Designing a minibinder against Fibrobacter RelE

The target was RelE, the mRNA-degrading toxin of the Fibrobacter RelBE system.

Target sequence: MVTTRRQKAPIMNENIDNLSKFDYIIKRYTVRITHKALKNLDKMPKPEQEKFFRLKTALETRGPEQPSFMNYSKLGMNMYHCHLSRKWVACWKNESGTLTIEVYYVGSRESAPYARH

Starting binder sequence: SKMEEFRKTFDELERASKNADLEELNKILDKLIKLWQQIESSPAAPTIAAYKLQEKVRDLGKKVKARILALMAAQ

Backbone model:
Amino acid sequence: MVTTRRQKAPIMNENIDNLSKFDYIIKRYTVRITHKALKNLDKMPKPEQEKFFRLKTALETRGPEQPSFMNYSKLGMNMYHCHLSRKWVACWKNESGTLTIEVYYVGSRESAPYARH
Amino acid sequence: SKMEEFRKTFDELERASKNADLEELNKILDKLIKLWQQIESSPAAPTIAAYKLQEKVRDLGKKVKARILALMAAQ
Repeated sequence: MVTTRRQKAPIMNENIDNLSKFDYIIKRYTVRITHKALKNLDKMPKPEQEKFFRLKTALETRGPEQPSFMNYSKLGMNMYHCHLSRKWVACWKNESGTLTIEVYYVGSRESAPYARH
Repeated sequence: SKMEEFRKTFDELERASKNADLEELNKILDKLIKLWQQIESSPAAPTIAAYKLQEKVRDLGKKVKARILALMAAQ
């Protein structure tokens, strides 16, 4: 019987394969939601919560600019918003040179940070 | 609930990772990948609870990946 040293090679290949799989399933952008925005999202109607998660998926895959979303616009340097419905909005920012998007507001249009200015 | 099962699985993986060797870390990373995919494909995916748990899975996965790379480099 021939004893082979290939057992170490299969273990090394498994490590490389899982490292690659992990990198692959991580989205292109990391979307972080502030604690305050999460609390407010939790209070919103379920249909609007689902619309927000569709936006989150789009942010993760296509980045911070979302012209296909309702009433999308830039609010300033690296700051963006869109409407989830007539009453509900989301606001996010993406610091220059990063792959992190921070959702700092989800909630009523009336209470949005940009509306109070 | 399905989210409770996912959370229990995560807690077990986090605990197992603390003193894991290279072979154990690779198995843990594989299970974290599967957990991420299970959450993503579940009816609970568009929820705050799923978001919070997937954040924890991502963070632990990054730590496990870093340790695997370090141990492989030390060989």

Nothing here was measured; all structures and outcomes are predictions.

Trial 1 made the binder changes I48R, G61E and K62R, and the model expected binding to fall steeply. No reliable complex emerged. I48 had rested against target L38, L41, D42 and F53, a mostly hydrophobic patch probably ill suited to arginine. The other changes placed a charge near target F22 and kept a positive one near target R32.

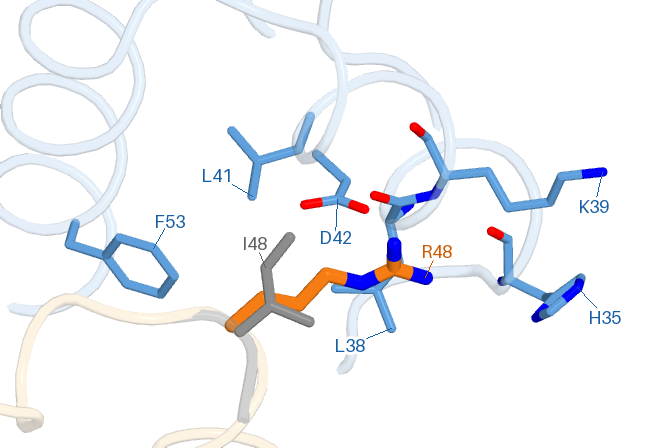
I48R overlaid on the earlier pose near target L38, L41, D42 and F53, with the old side chain gray, the new orange and target residues blue. The close-ups each come from a single predicted structure, whose polar contacts are dashed; a bond that most other predictions lack is treated as absent in the text.

Trial 2 combined E40Q, P46L and L71A. Judged against the template, the best design so far, the predicted hold was firmer, and this variant replaced it. In the binder's loop, proline had reached only target F53, whereas leucine also met E50 and R54, plausibly burying more surface. Q40 gave up a salt bridge to target K27 and grazed T57. Position 71 made no lasting contact either way.

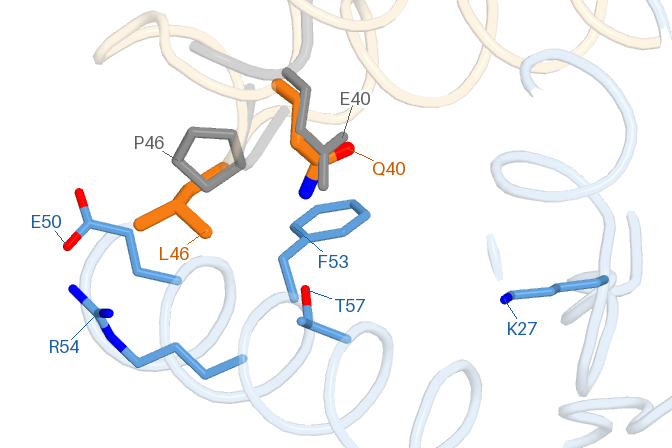
P46L and E40Q with target K27, E50, F53, R54 and T57.

Trial 3, with L29Y, Q40L and L69R, was dropped as a far worse predicted binder. Its placement was uncertain. L29, in the second helix, had nestled against target N18, L19 and F22, where tyrosine may have been too bulky. L69R also put a charge beside target L19.

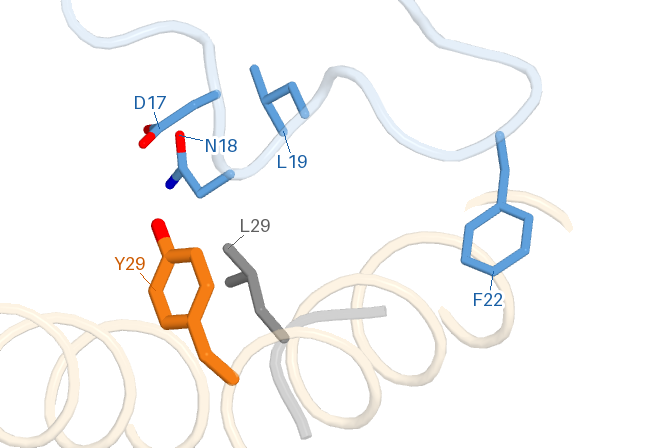
L29Y with target N18, L19 and F22.

Trial 4 tested L46Q, I48T and Y51L, a probable large impairment to binding. The model found no convincing arrangement. Positions 46 and 48 became more polar beside target F53. Leucine at 51, in the third helix, could not replace the tyrosine's hydrogen bond to the backbone of target I33.

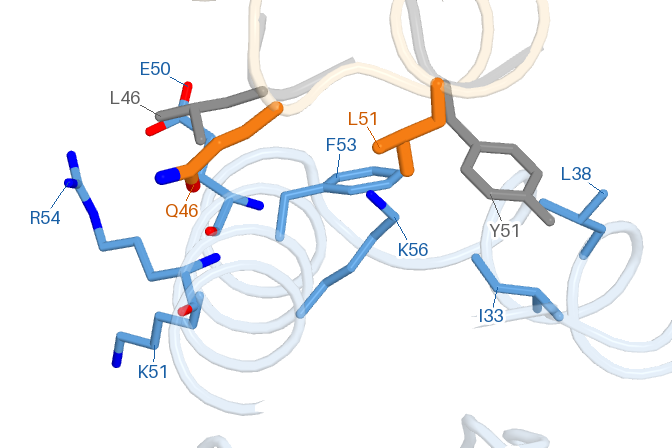
Y51L and L46Q overlaid on the earlier pose near target I33, L38, E50 and F53.

For N26S, D30L and K62D in trial 5, the model expected binding to rise sharply, and the variant became the template. K62 had lain against target F22 and near the like-charged R32; aspartate instead formed a salt bridge with target K27, suggesting a better electrostatic match. S26 kept the hydrogen bonding to target N18 and extended it to N15, while L30 only brushed target N18 and K21. Elsewhere, binder Q40 and Q54 gained hydrogen bonds to target E60 and K56, respectively, and I48 lost touch with target L41. No single change could be credited.

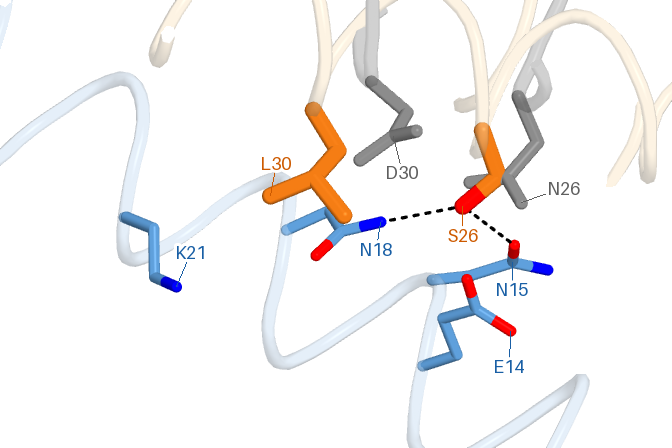
N26S and D30L with target E14, N15, N18 and K21.

Trial 6 introduced E23Q, Y51M and D62Q, and the predicted hold was far looser than the template's. No dependable pose was found. Methionine lacked the hydroxyl for bonding to target I33, and neutral Q62 could not form the salt bridge with target K27; either loss could have mattered. E23 had touched target I11.

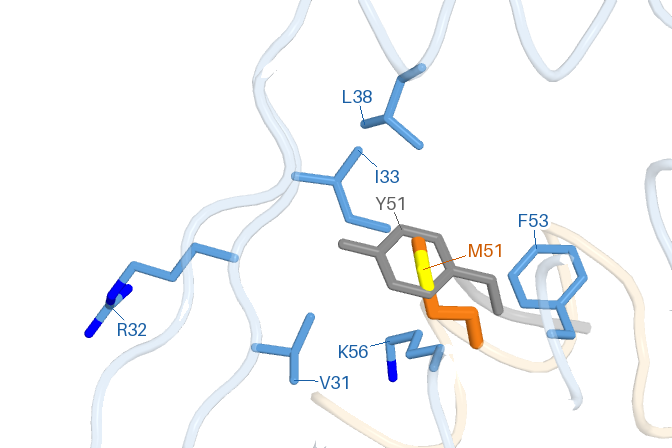
Y51M with target I33, L38, F53 and K56.

Trial 7, carrying I48K, R58E and I68V, was discarded, with far worse predicted binding. The binder could not be placed reliably. A charge again entered the patch around target L38 and F53, and position 68 shrank beside target L19. Glutamate at 58 might have suited nearby target R32, but was shorter than the arginine that had lain along target I26, K27 and T30.

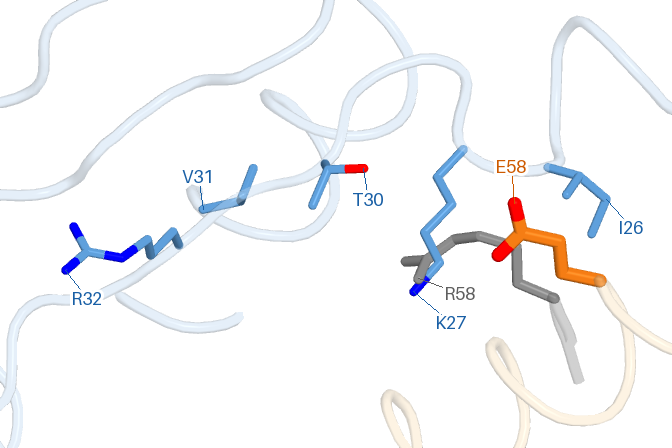
R58E with target I26, K27, T30 and R32.

Trial 8 tested L29K, R58K and K65Q, a probable severe impairment. The binder adopted a different pose. K29 met target N15 instead of N18, L19 and F22, and K58 had no stable partner. Q65 merely grazed target N15, whereas lysine had covered target L19 and F22 and paired with D23. Disrupting this hydrophobic surface plausibly displaced the binder.

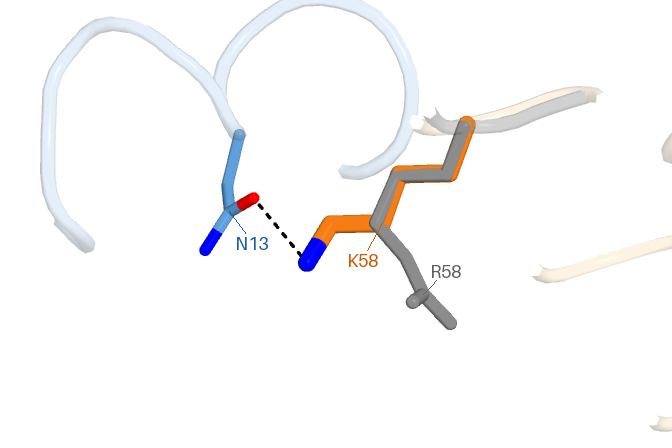
R58K near target N13, with the old binder overlaid on the new pose.

For W36I, L46F and G61V in trial 9, the model expected binding to fall sharply. The pose changed, although F46 retained the leucine's partners, target E50, F53 and R54. The smaller I36 lost the tryptophan's contact with target I26. Valine at 61 made no lasting contact and may have been too large where glycine had skimmed target F22.

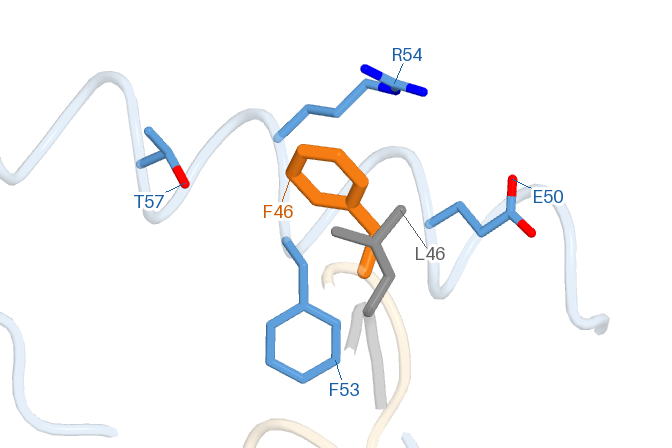
L46F with target E50, F53, R54 and T57.

Trial 10 combined L22F, T47S and K65D, giving a much looser predicted hold than the template's. The binder shifted. D65 lost the contacts with target L19, F22 and D23, plausibly because an attraction to D23 became a repulsion. Position 22 moved from target N15 to M12, and S47 still brushed target F53. Binder S26 and L29 lost interactions with target N18, and gains elsewhere apparently did not compensate.

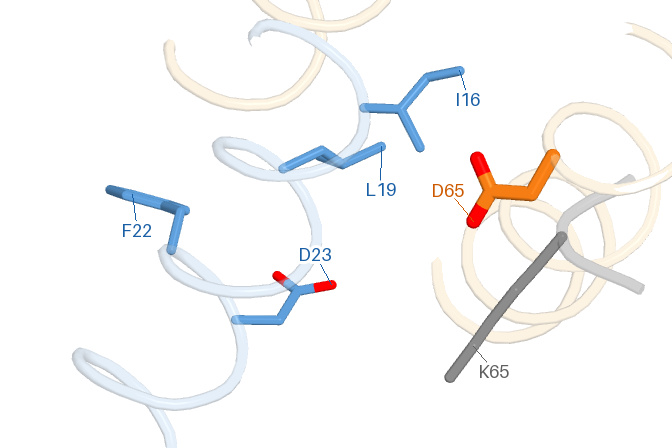
K65D with target I16, L19, F22 and D23.

Trial 11, with Q37L, Q40Y and Q54I, was dropped for far worse predicted binding. No trustworthy complex formed. Q37 had leaned on target I25, while Q40 and Q54 had hydrogen-bonded to target E60 and K56. More hydrophobic replacements probably suited those charged partners poorly.

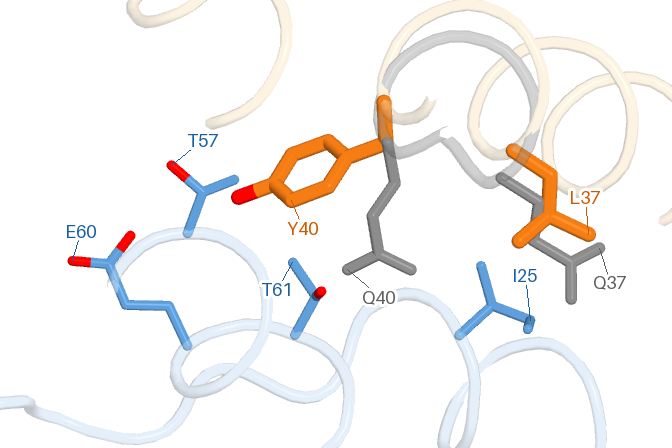
Q40Y and Q37L with target I25, T57, E60 and T61.

Trial 12 tested W36V, L46R and T47N, a probable large impairment. The pose was unresolved. Valine offered much less surface to target I26 than tryptophan. Arginine at 46 brought a positive charge toward target F53 and R54, perhaps outweighing any attraction to E50.

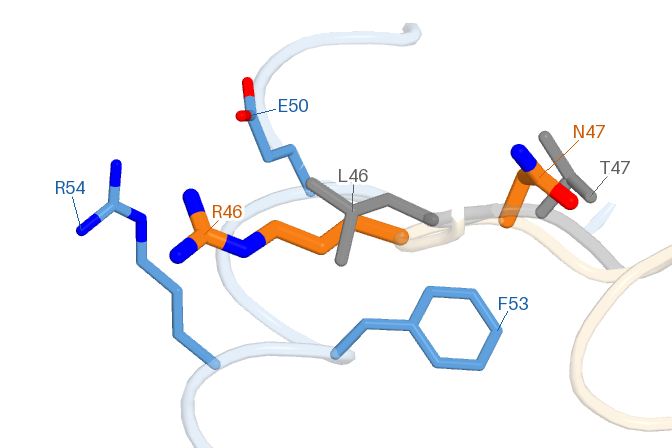
L46R and T47N with target E50, F53 and R54.

For I33V, Q40I and R58Q in trial 13, the model expected binding to fall steeply. It did not settle on a pose. Binder I33 had fitted against target K21, F22 and I25, where valine may have left a gap. Isoleucine at 40 could not hydrogen-bond to target E60, and position 58 again lost its long arginine.

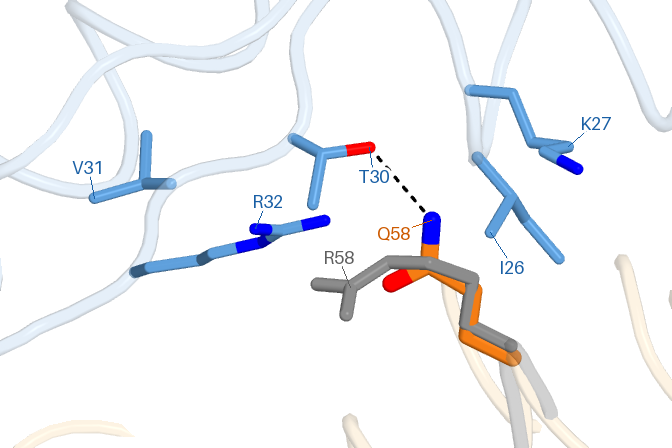
R58Q with target I26, K27, T30 and R32.

Trial 14 introduced Y51R, K52V and V57D, and the predicted hold was far looser than the template's. The complex was poorly defined. Arginine replaced the ring that had rested on target I33, L38 and K56, possibly repelling the last. K52 had only grazed target L38. V57 had no regular target partner, so aspartate there might have disturbed the binder's own fold.

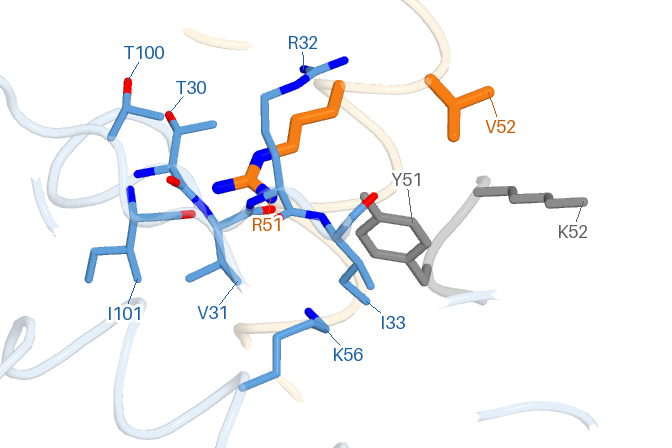
Y51R and K52V overlaid on the earlier pose near target R32, I33 and K56.

Trial 15, carrying L29I, T47Y and Y51E, was set aside as a far worse predicted binder. No credible pose resulted. Glutamate probably matched hydrophobic target I33 and L38 poorly. The other changes altered branching beside target L19 and F22 and added bulk near target F53.

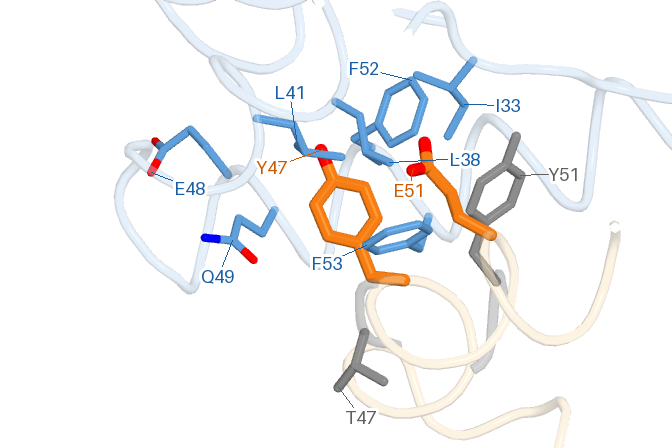
Y51E and T47Y overlaid on the earlier pose near target I33, L38 and F53.

Trial 16 tested L32M, I33G and Y51M, a probable severe impairment. The binder's position was again uncertain. Glycine removed the side chain facing target K21, F22 and I25 and may have loosened the second helix. The tyrosine was lost once more, while L32 had only skimmed target I26.

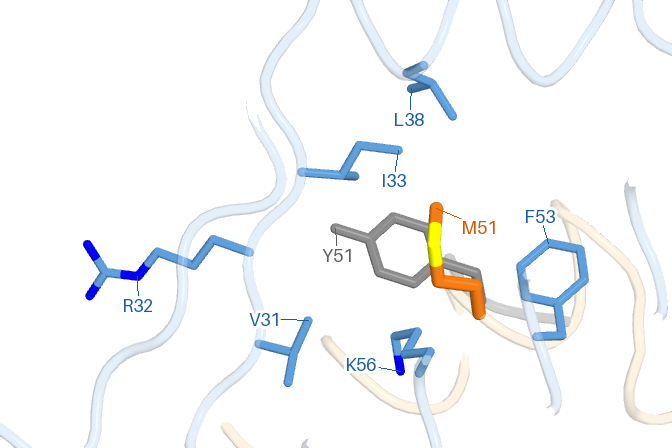
Y51M with target R32, I33, L38 and K56.

For R7E, E23A and E55V in trial 17, the model expected binding to rise, and the variant became the template. The contacts did not readily explain this. V55 only brushed target R32, where glutamate had formed a salt bridge; A23 lost contact with target I11; and position 7, in the first helix, stayed outside the interface. Binder I48 did regain target L41.

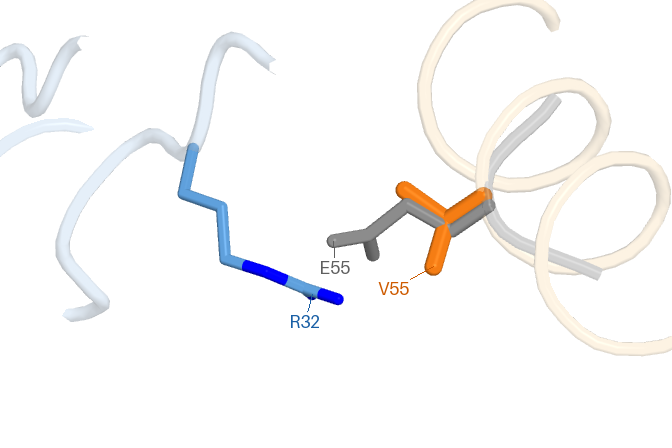
E55V with target R32.

Trial 18 combined S26N, W36F and D62I, giving a far looser predicted hold than the template's. N26 hydrogen-bonded to target E14 and N18 instead of N15 and N18. F36 touched target I25 and I26 but lost E60. I62 exchanged the salt bridge with target K27 for contact with F22, plausibly a poor trade, and binder R58 also lost K27.

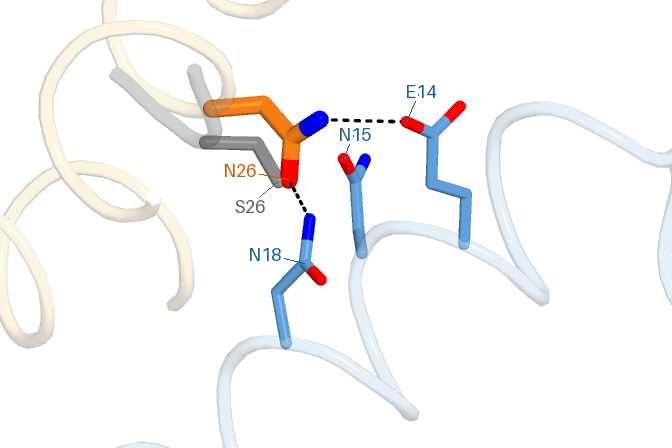
S26N with target E14, N15 and N18.

The best design came from trial 17 and carried R7E, E23A, N26S, D30L, E40Q, P46L, E55V, K62D and L71A. It had a confidently modelled interface and far better predicted binding than the start.

Final binder sequence: SKMEEFEKTFDELERASKNADLAELSKILLKLIKLWQQIQSSPAALTIAAYKLQVKVRDLGDKVKARILAAMAAQ

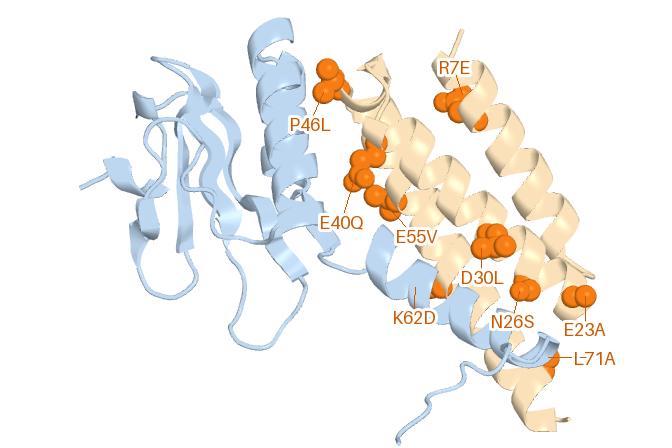
The final complex, with the target pale blue, the binder pale orange and side chains that differ from the start as orange spheres.

The predictions favored a binder that covered two hydrophobic regions, although changes always came in groups, so individual preferences remain inferences. Binder L29, I33, W36 and I68 lay along the target helix bearing L19, F22, I25 and I26. Binder L46, I48 and Y51 covered target I33, L38, L41 and F53, with the tyrosine also supplying a hydrogen bond to the target backbone.

Around these regions, the predictions favored a small polar S26 for target N15 and N18, glutamines at 40 and 54 for target E60 and K56, an acidic D62 for target K27, and a basic K65 for target D23. A long R58 was favored despite neighboring target R32, whose salt bridge with binder E55 appeared dispensable. They disfavored variants that put charges at binder positions 29, 46, 48 or 51, shrank I33 or W36, replaced Y51 or R58, or removed the charge pairing at 62 or 65.